Side-chain recognition between a minibinder and a Lactobacillus DUF2712 protein

A tryptophan on a loop is the most distinctive residue of this site on the DUF2712 domain-containing protein from Lactobacillus. Nearby loops carry phenylalanines and arginines, and the strands add a second tryptophan, an isoleucine and histidines. The binder was a helical minibinder of 77 residues. All structures and binding verdicts below came from computation, not from experiment.

Target sequence: MKRKTLKSGLVAALGTAMLAVGTTGIASANNHSDSLFDFTLGRFQTSSFSAPRLKTDKSRSYAKVTEIGVGQAHIWTIRANGASIDTGSVDLGQGESAKIYNRAYEMYGRTNIELGVHARDWRAVRVHVRGLWSPDSV

Starting binder sequence: DLTELWRKLGKKSEKEVKKAAEKLGKNMSPEEREELVESVLQLAKNAKRMGGSAEILLPKIYPKKEFKEFLEQVFNA

Predicted structure:
């Protein structure tokens, strides 16, 4: 397919998100297996997004930050097409994890969602962050 | 307000966004300016993707005033 719009930017995010997408074949089971995310978070709180993964039940999503260069990551979820899924958000530092509320399944049934991440601190330089996430948490 | 600024950002073409970001970064090093341009282009893509959901999402994603002030700078560049 020829793309009219150049898909430039997000090179680091796209590379790490592609690694996270390798297990997309688990359509009928609960999708609680963790995927890696590995981002260089941009200045000015620009967001990085994971590859989409299927939300399959009412459980919260899960994220853990295993490494972060400084401060905390602000993390939320969003439907792959950009629609709201009534997401909560969390701030996670190195070694911290949380379940993230959303109503993706309640609102749309089985649907692809993404993890969104930016540096929590406005004044942060670019910040490397690495962690694990899953759409379902059970 | 942030929602209006965000939606306006999503309506700009990639070329318009690049020009605004380059002007905003005119006093930065070339490397920093390139990173600013990439960052603002990504914000514009996100704004376009959110569309009508922005009003609900933005308070959750960008609760602090510094982000709104940054967007104002992009539009005032």
């Amino acid at each position: 397919m020829k793309r009219k719009t150049l898909k430039s930017g997000l090179v680091a995010a796209l590379g790490t998100a592609m690694l996270a997408v390798g297990t997309t074949g688990i359509a009928s089971a609960n999708n609680h297996s963790d995927s890696l995310f590995d981002f260089t978070l941009g200045r000015f709180q620009t967001s990085s997004f994971s590859a989409p993964r299927l939300k399959t039940d009412k459980s919260r999503s899960y994220a853990k930050v295993t490494e972060i260069g400084v401060g905390q990551a602000h993390i939320w979820t969003i439907r792959a097409n950009g629609a709201s899924i009534d997401t909560g958000s969390v701030d996670l530092g190195q070694g911290e994890s949380a379940k993230i509320y959303n109503r993706a399944y309640e609102m749309y049934g089985r649907t692809n969602i993404e993890l969104g991440v930016h540096a929590r601190d406005w004044r942060a330089v670019r910040v490397h962050v690495r962690g694990l996430w899953s759409p379902d948490s059970v | 307000d942030l929602t209006e600024l965000w939606r306006k950002l999503g309506k700009k073409s990639e070329k318009e966004v690049k020009k605004a970001a380059e002007k905003l970064g005119k006093n930065m090093s070339p490397e920093e300016r390139e990173e600013l341009v990439e960052s603002v282009l990504q914000l514009a893509k996100n704004a376009k993707r959110m569309g009508g959901s922005a009003e609900i999402l933005l308070p959750k994603i960008y609760p602090k005033k510094e982000f709104k002030e940054f967007l104002e700078q992009v539009f005032n560049a």

The binder initially met the target through its third, fourth and fifth helices and the loops between them. Every replacement was made in the binder, and each mutant was built on and compared with the incumbent, the best design up to that point.

The first mutant, p.Glu66Gln, altered a fifth-helix glutamate that lay against the target's Trp122. It was predicted to be tolerated, with no real change, and the incumbent stayed. Glutamine kept the contact, suggesting that the negative charge mattered little there.

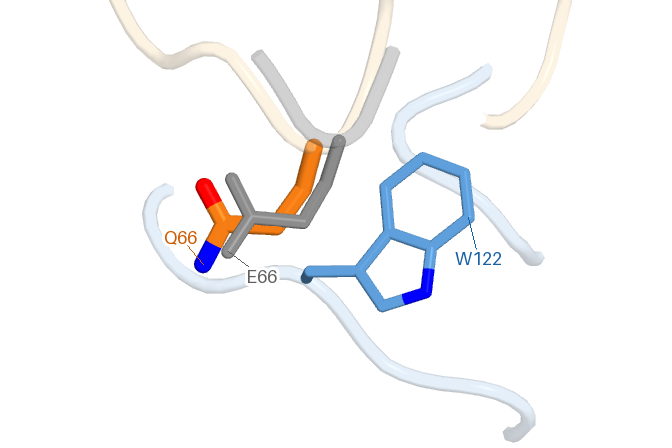
The p.Glu66Gln replacement beside Trp122, with the old side chain in gray, the new one in orange and target residues in blue. Here and below, any dashes link polar atoms that lie close in one sampled model; some don't hold up in repeat predictions, and the text doesn't count them.

In p.Lys64Glu, the charge was reversed on a loop lysine that sat near the like-charged Arg120 of the target. The mutant was inferior by the score. No reliable pose emerged, so the contacts could not explain why an apparently complementary charge did not help.

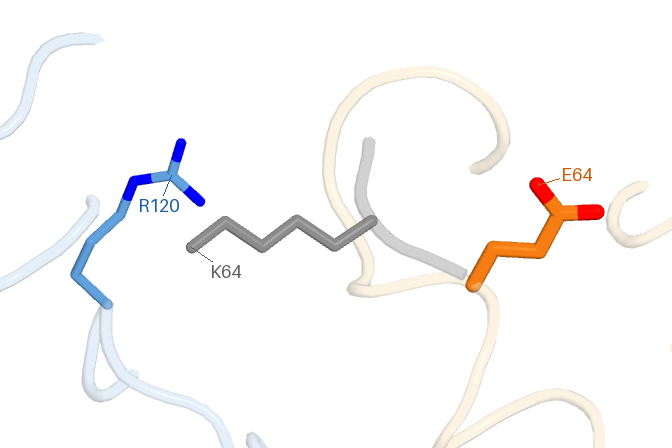
The p.Lys64Glu replacement near target Arg120, with the mutant superimposed on the earlier pose.

Next came p.Ser39Asp, at a third-helix serine that only grazed the target's Arg43 and Thr46. This mutant was predicted to bind far more tightly and became the incumbent. The aspartate formed salt bridges with target Arg43 and Arg126, hydrogen-bonded to the Arg43 backbone and rested against Gly42. As the pose shifted, binder Asn46 engaged target Ser47 and binder Met50 reached target Phe49, while contacts with target Ala83 and Ser84 were lost. A short carboxylate probably suited this spot because it could pair with the arginines and accept a backbone hydrogen bond at once.

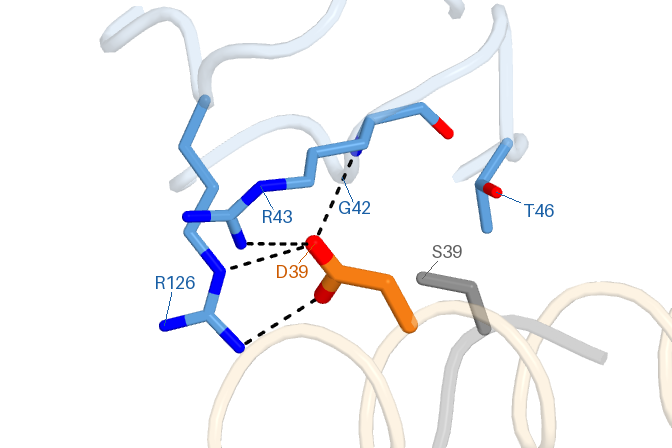
The p.Ser39Asp replacement with target Gly42, Arg43, Thr46 and Arg126.

The replacement p.Glu66Asp shortened the glutamate lying on target Trp122. It was predicted to impair binding. Aspartate still touched the tryptophan, but the pose moved and binder Asp39 no longer packed against the target's arginines. Since glutamine had been tolerated, side-chain length seemed more important here than charge.

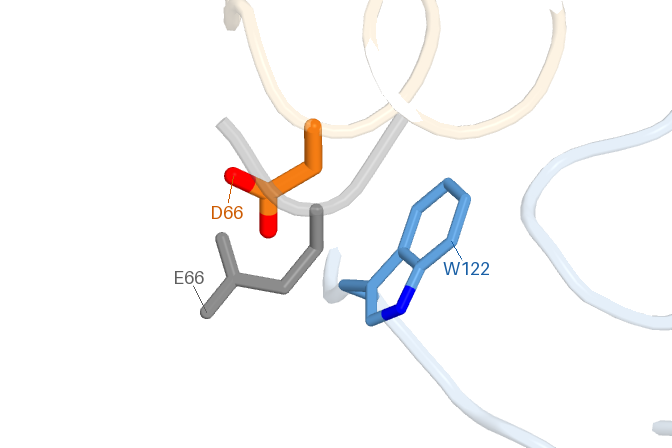
The p.Glu66Asp replacement beside target Trp122.

The mutant p.Arg49Glu + p.Glu55Pro changed a third-helix arginine, which lay on target Phe49 and paired with target Glu114, and a fourth-helix glutamate that brushed target Ser84. It was expected to be a much weaker binder, and its pose was uncertain. Glutamate could have repelled Glu114 and proline could have disturbed the helix, but the effects could not be separated.

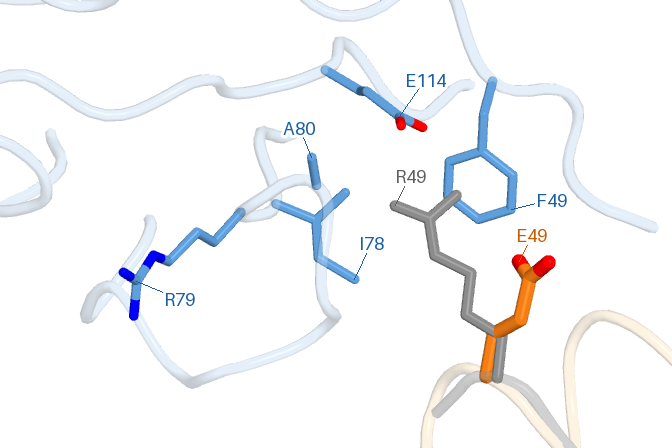
The p.Arg49Glu replacement, superimposed on the earlier pose, with target Phe49, Ala80 and Glu114.

Adjacent loop residues changed in p.Tyr62Phe + p.Pro63Val. The tyrosine's backbone had hydrogen-bonded to target Gln45, and the proline had rested on target Trp122. The pair was predicted to be damaging. Phenylalanine lay against target Arg120 instead, valine kept the Trp122 contact, and binder Asn46 stopped packing against target Ser47. The lost hydroxyl or the loss of proline's rigidity may have reshaped the loop, though neither was tested alone.

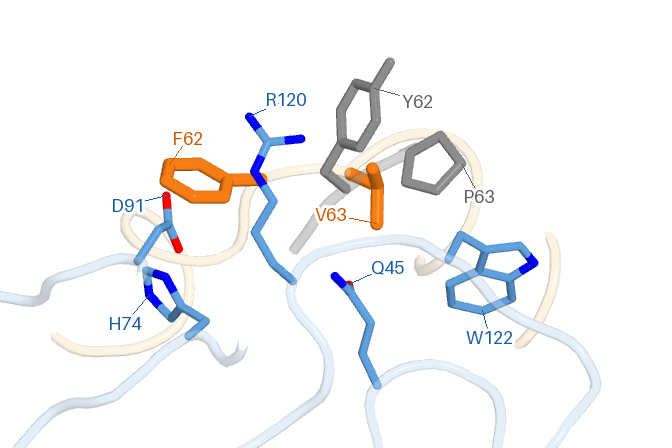
The p.Tyr62Phe + p.Pro63Val replacements with target Gln45, Arg120 and Trp122.

With p.Arg49Leu, a hydrophobic residue replaced the arginine that met target Phe49 and Glu114. Binding was predicted to be much weaker. Leucine reached neither partner and only skimmed target Asn81, and in the shifted pose binder Glu35 lost its salt bridge to target Arg126. The position appeared to need both reach and positive charge.

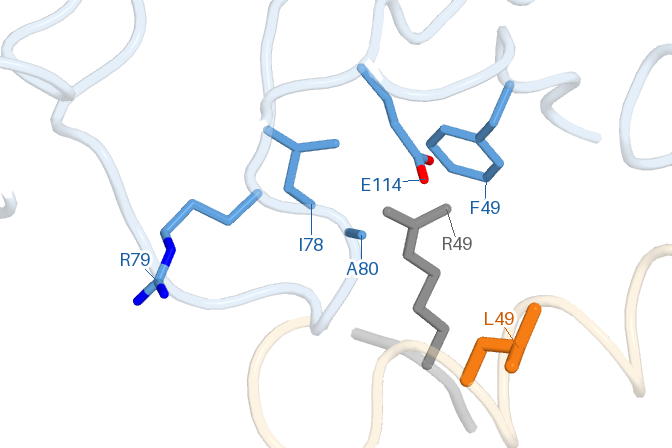
The p.Arg49Leu replacement with target Phe49, Ala80 and Glu114.

The same arginine, with its contacts to target Phe49 and Glu114, changed again in p.Arg49Lys + p.Lys64Ser, together with a loop lysine that by then had no stable partner. Superior by the score, this mutant became the incumbent. Lys49 kept the arginine's contacts and added a hydrogen bond to the backbone of target Ala80, while Ser64 hydrogen-bonded to target Gln45. The pose shifted, bringing binder Ser53 and Leu57 back to target Ser84 and binder Ile61 onto target Trp76, although the binder's Tyr62 and Pro63 gave up contacts. Retaining a long cation while gaining hydrogen bonds plausibly helped, but neither replacement could be credited alone.

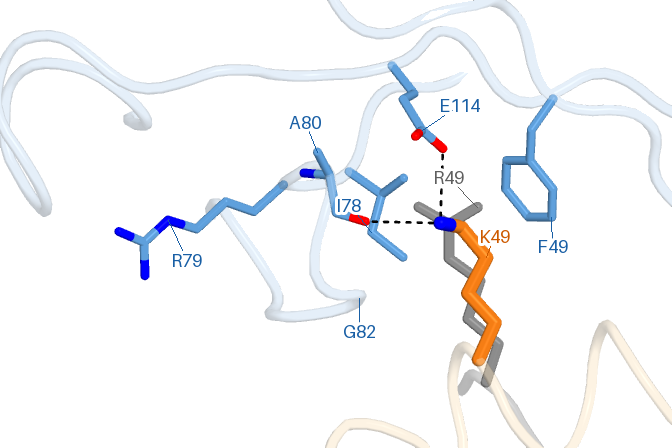
The p.Arg49Lys replacement with target Phe49, Ala80 and Glu114.

The end of the fourth helix was altered by p.Lys60Tyr + p.Ile61Asn. These residues had hydrogen-bonded through their backbones to target His74 and His118, respectively, and the isoleucine had also leaned on target Trp76. The mutant was far inferior by the score. Tyrosine lay against His74 and hydrogen-bonded to target Asp91, and asparagine touched His118, but the backbone bonds, the Trp76 contact and nearby contacts with target Ser84 disappeared. Losing a hydrophobic partner for the tryptophan was one possible cause, though the tyrosine may have contributed.

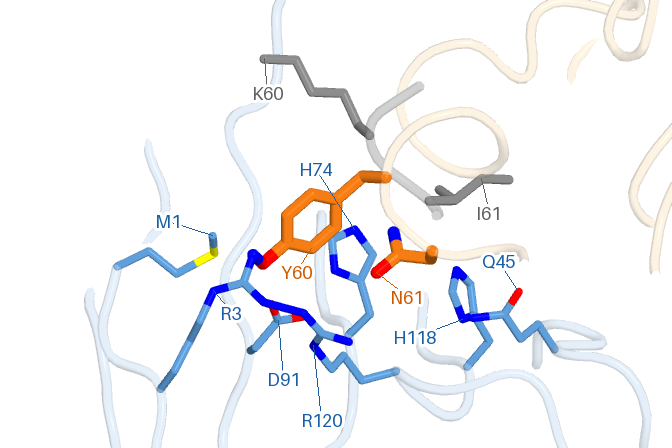
The p.Lys60Tyr + p.Ile61Asn replacements with target His74, Asp91 and His118, the old binder superimposed on the new pose.

In p.Leu57Ile, an isomer took the place of the fourth-helix leucine that touched target Ile78 and Ser84. The replacement was predicted to be advantageous and was carried into the new incumbent. Isoleucine packed against Ile78 alone. Its branching may have fitted that hydrophobic strand residue better, but the contacts themselves did not account for the gain.

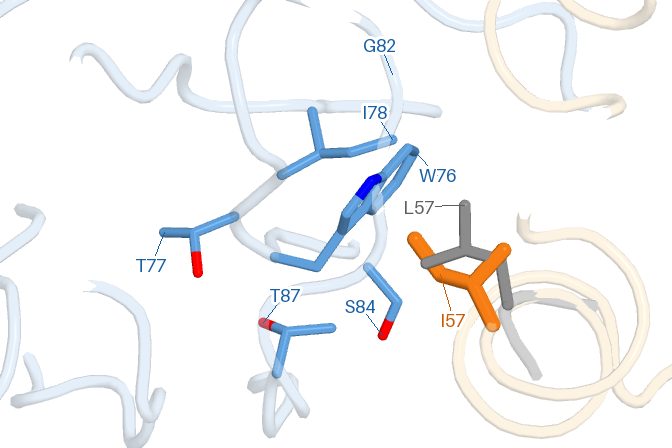
The p.Leu57Ile replacement with target Trp76, Ile78 and Ser84.

On this background p.Glu66Gln was tried again, at the glutamate still lying on target Trp122. Predicted binding was essentially unchanged, and the incumbent was retained. Glutamine held the same contact, again implying that the charge was dispensable.

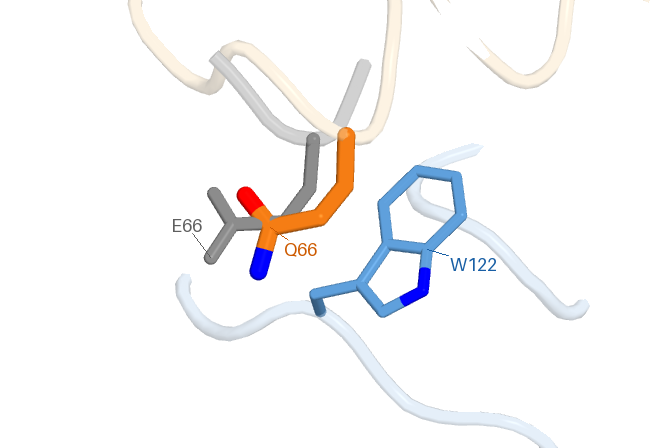
The p.Glu66Gln replacement beside target Trp122.

The mutant p.Ile56Glu put a charge in place of a fourth-helix isoleucine resting on target Ser84. It was predicted to impair binding severely. Glutamate still touched Ser84, but the distant binder Glu35 lost its salt bridges to target Arg43 and Arg126, and new contacts with target Ser47 and Trp76 did not compensate. A carboxylate may have been unwelcome so near the target's Asp86, unsettling the wider interface.

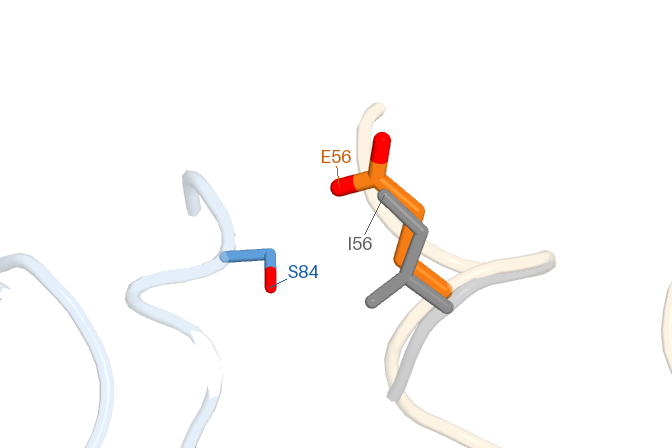
The p.Ile56Glu replacement beside target Ser84.

Binder Gln73, in the fifth helix, had no lasting contact with the target when it was changed by p.Gln73Lys. The result was expected to be a far weaker binder. Lysine found no partner either, yet binder Glu35 parted from target Arg126 and binder Lys60 lost a hydrogen bond to the backbone of target Thr87. Local contacts offered no explanation.

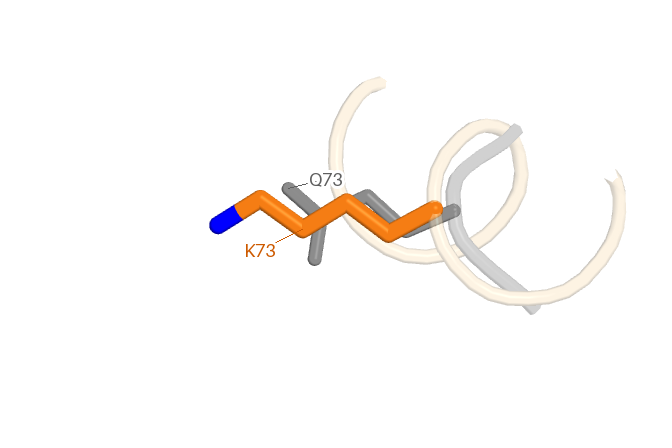
The p.Gln73Lys replacement, with no target residue near enough to be drawn.

In p.Glu38Tyr, an aromatic ring replaced a third-helix glutamate that formed a salt bridge with target Arg126. This was predicted to be highly damaging. Tyrosine scarcely reached the arginine, and neighbouring binder Glu35 lost its own salt bridges. The acidic residues of this helix probably worked as a group to hold the target's arginines.

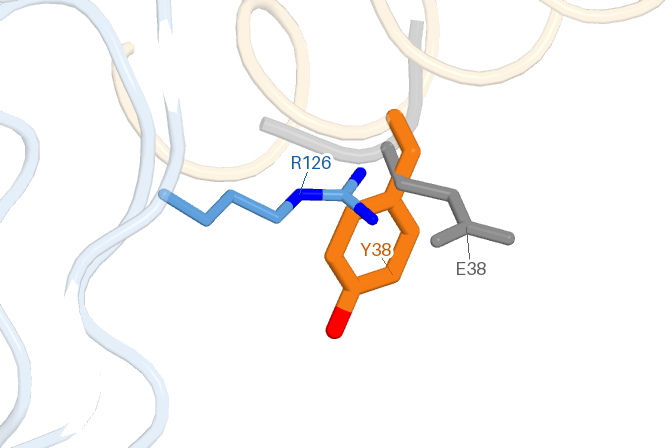
The p.Glu38Tyr replacement beside target Arg126.

One helical turn along, p.Gln42Leu changed a glutamine that lay against target Thr46. The mutant was predicted to bind much more weakly. Leucine kept that contact, but binder Asp39 lost its hold on target Gly42 and the Arg43 backbone. A branched nonpolar side chain may have fitted poorly beside this polar loop and displaced the aspartate.

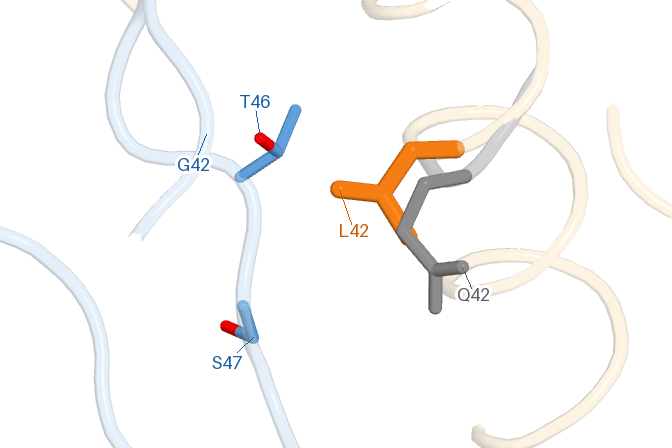
The p.Gln42Leu replacement with target Gly42, Thr46 and Ser47.

The glutamate paired with target Arg126 was revisited in p.Glu38Phe. By the score, the mutant was markedly inferior. Phenylalanine made only glancing contact, binder Glu35 again lost its salt bridges, and binder Gln42 left target Thr46. The similar results with tyrosine and phenylalanine suggested that a ring could not substitute for the negative charge.

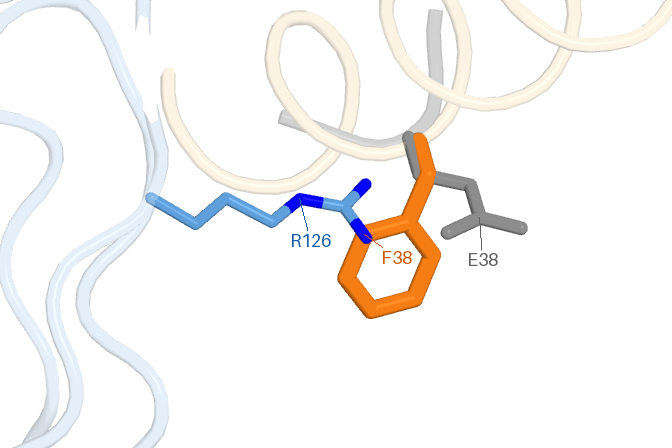
The p.Glu38Phe replacement beside target Arg126.

The combination p.Ile56Glu + p.Glu66Gln changed the residues lying on target Ser84 and Trp122, respectively. It was predicted to impair binding, although less severely than p.Ile56Glu alone. The new side chains kept those contacts, which left the milder loss unexplained. The single mutants pointed to Glu56 as the likely liability.

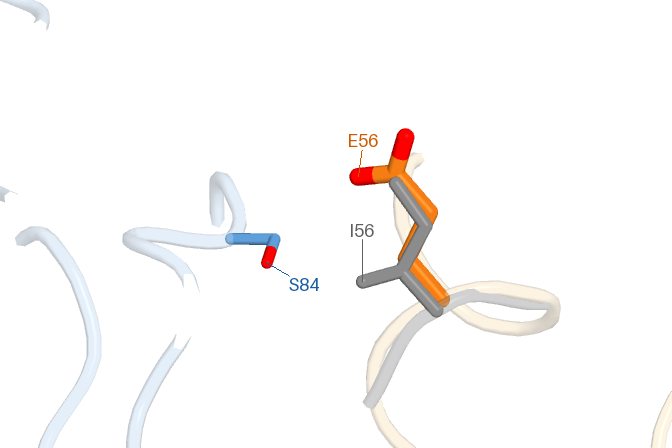
The p.Ile56Glu replacement of the double mutant beside target Ser84.

With p.Glu66Leu, the glutamate on target Trp122 gave way to a hydrophobic residue. Weaker binding was predicted, even though leucine still touched the ring. Together with the glutamine and aspartate mutants, this suggested a preference for a long side chain with a polar tip, perhaps because the tip remained exposed to water.

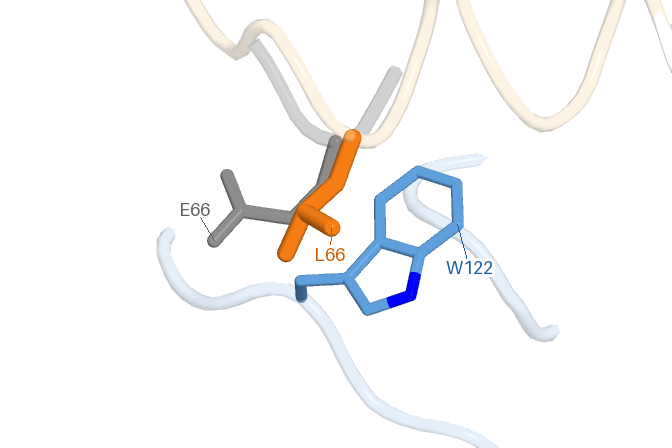
The p.Glu66Leu replacement beside target Trp122.

The mutant p.Pro30Lys + p.Ile56Glu changed a third-helix proline with no persistent target contact and the isoleucine on target Ser84. It was expected to be a much weaker binder. Lysine made no stable contact, glutamate stayed on Ser84, and binder Glu35 lost its salt bridges. This closely resembled p.Ile56Glu alone, so the glutamate was probably sufficient to explain the loss.

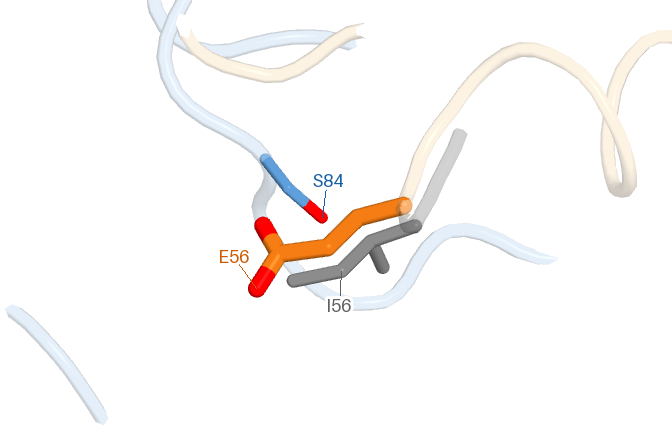
The p.Ile56Glu replacement, made together with p.Pro30Lys, beside target Ser84.

The best design overall was p.Ser39Asp + p.Arg49Lys + p.Leu57Ile + p.Lys64Ser. It was far superior to the starting binder by the score, and its interface was modelled with confidence.

Final binder sequence: DLTELWRKLGKKSEKEVKKAAEKLGKNMSPEEREELVEDVLQLAKNAKKMGGSAEIILPKIYPSKEFKEFLEQVFNA

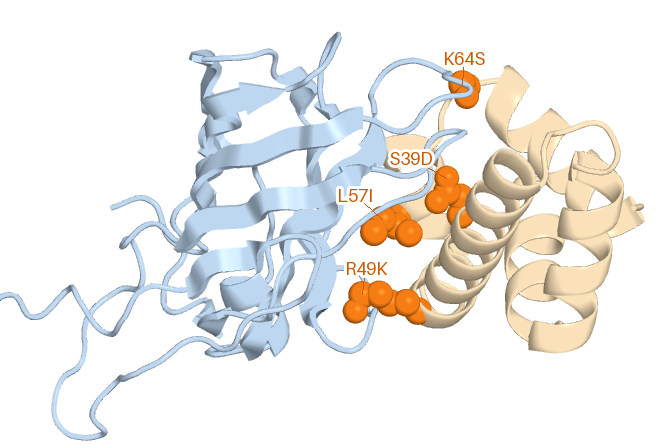
The final complex, with the target in pale blue, the binder in pale orange and the side chains that differ from the start as orange spheres.

Above all, the predictions favored an acidic patch facing the target's Arg43 and Arg126, made of binder Glu35, Glu38 and Asp39, with polar Gln42 alongside. They favored a long cation at binder position 49 to span target Phe49 and Glu114, and isoleucines at binder positions 56, 57 and 61 against target Ser84, Ile78 and Trp76. In the binder's loop, Tyr62 and Ser64 supplied hydrogen bonds to target Gln45. Target Trp122 was best served by glutamate or glutamine at binder position 66, with the untested binder Phe67 and Phe70 also covering the ring.

The predictions disfavored aromatic rings at binder position 38, leucine at 42, 49 or 66, glutamate at 56 or 64, aspartate at 66, and lysine at 73 despite its lack of contacts. Several damaging replacements kept their own contact while the acidic patch loosened elsewhere, so the favored designs were those that kept the target's arginines engaged.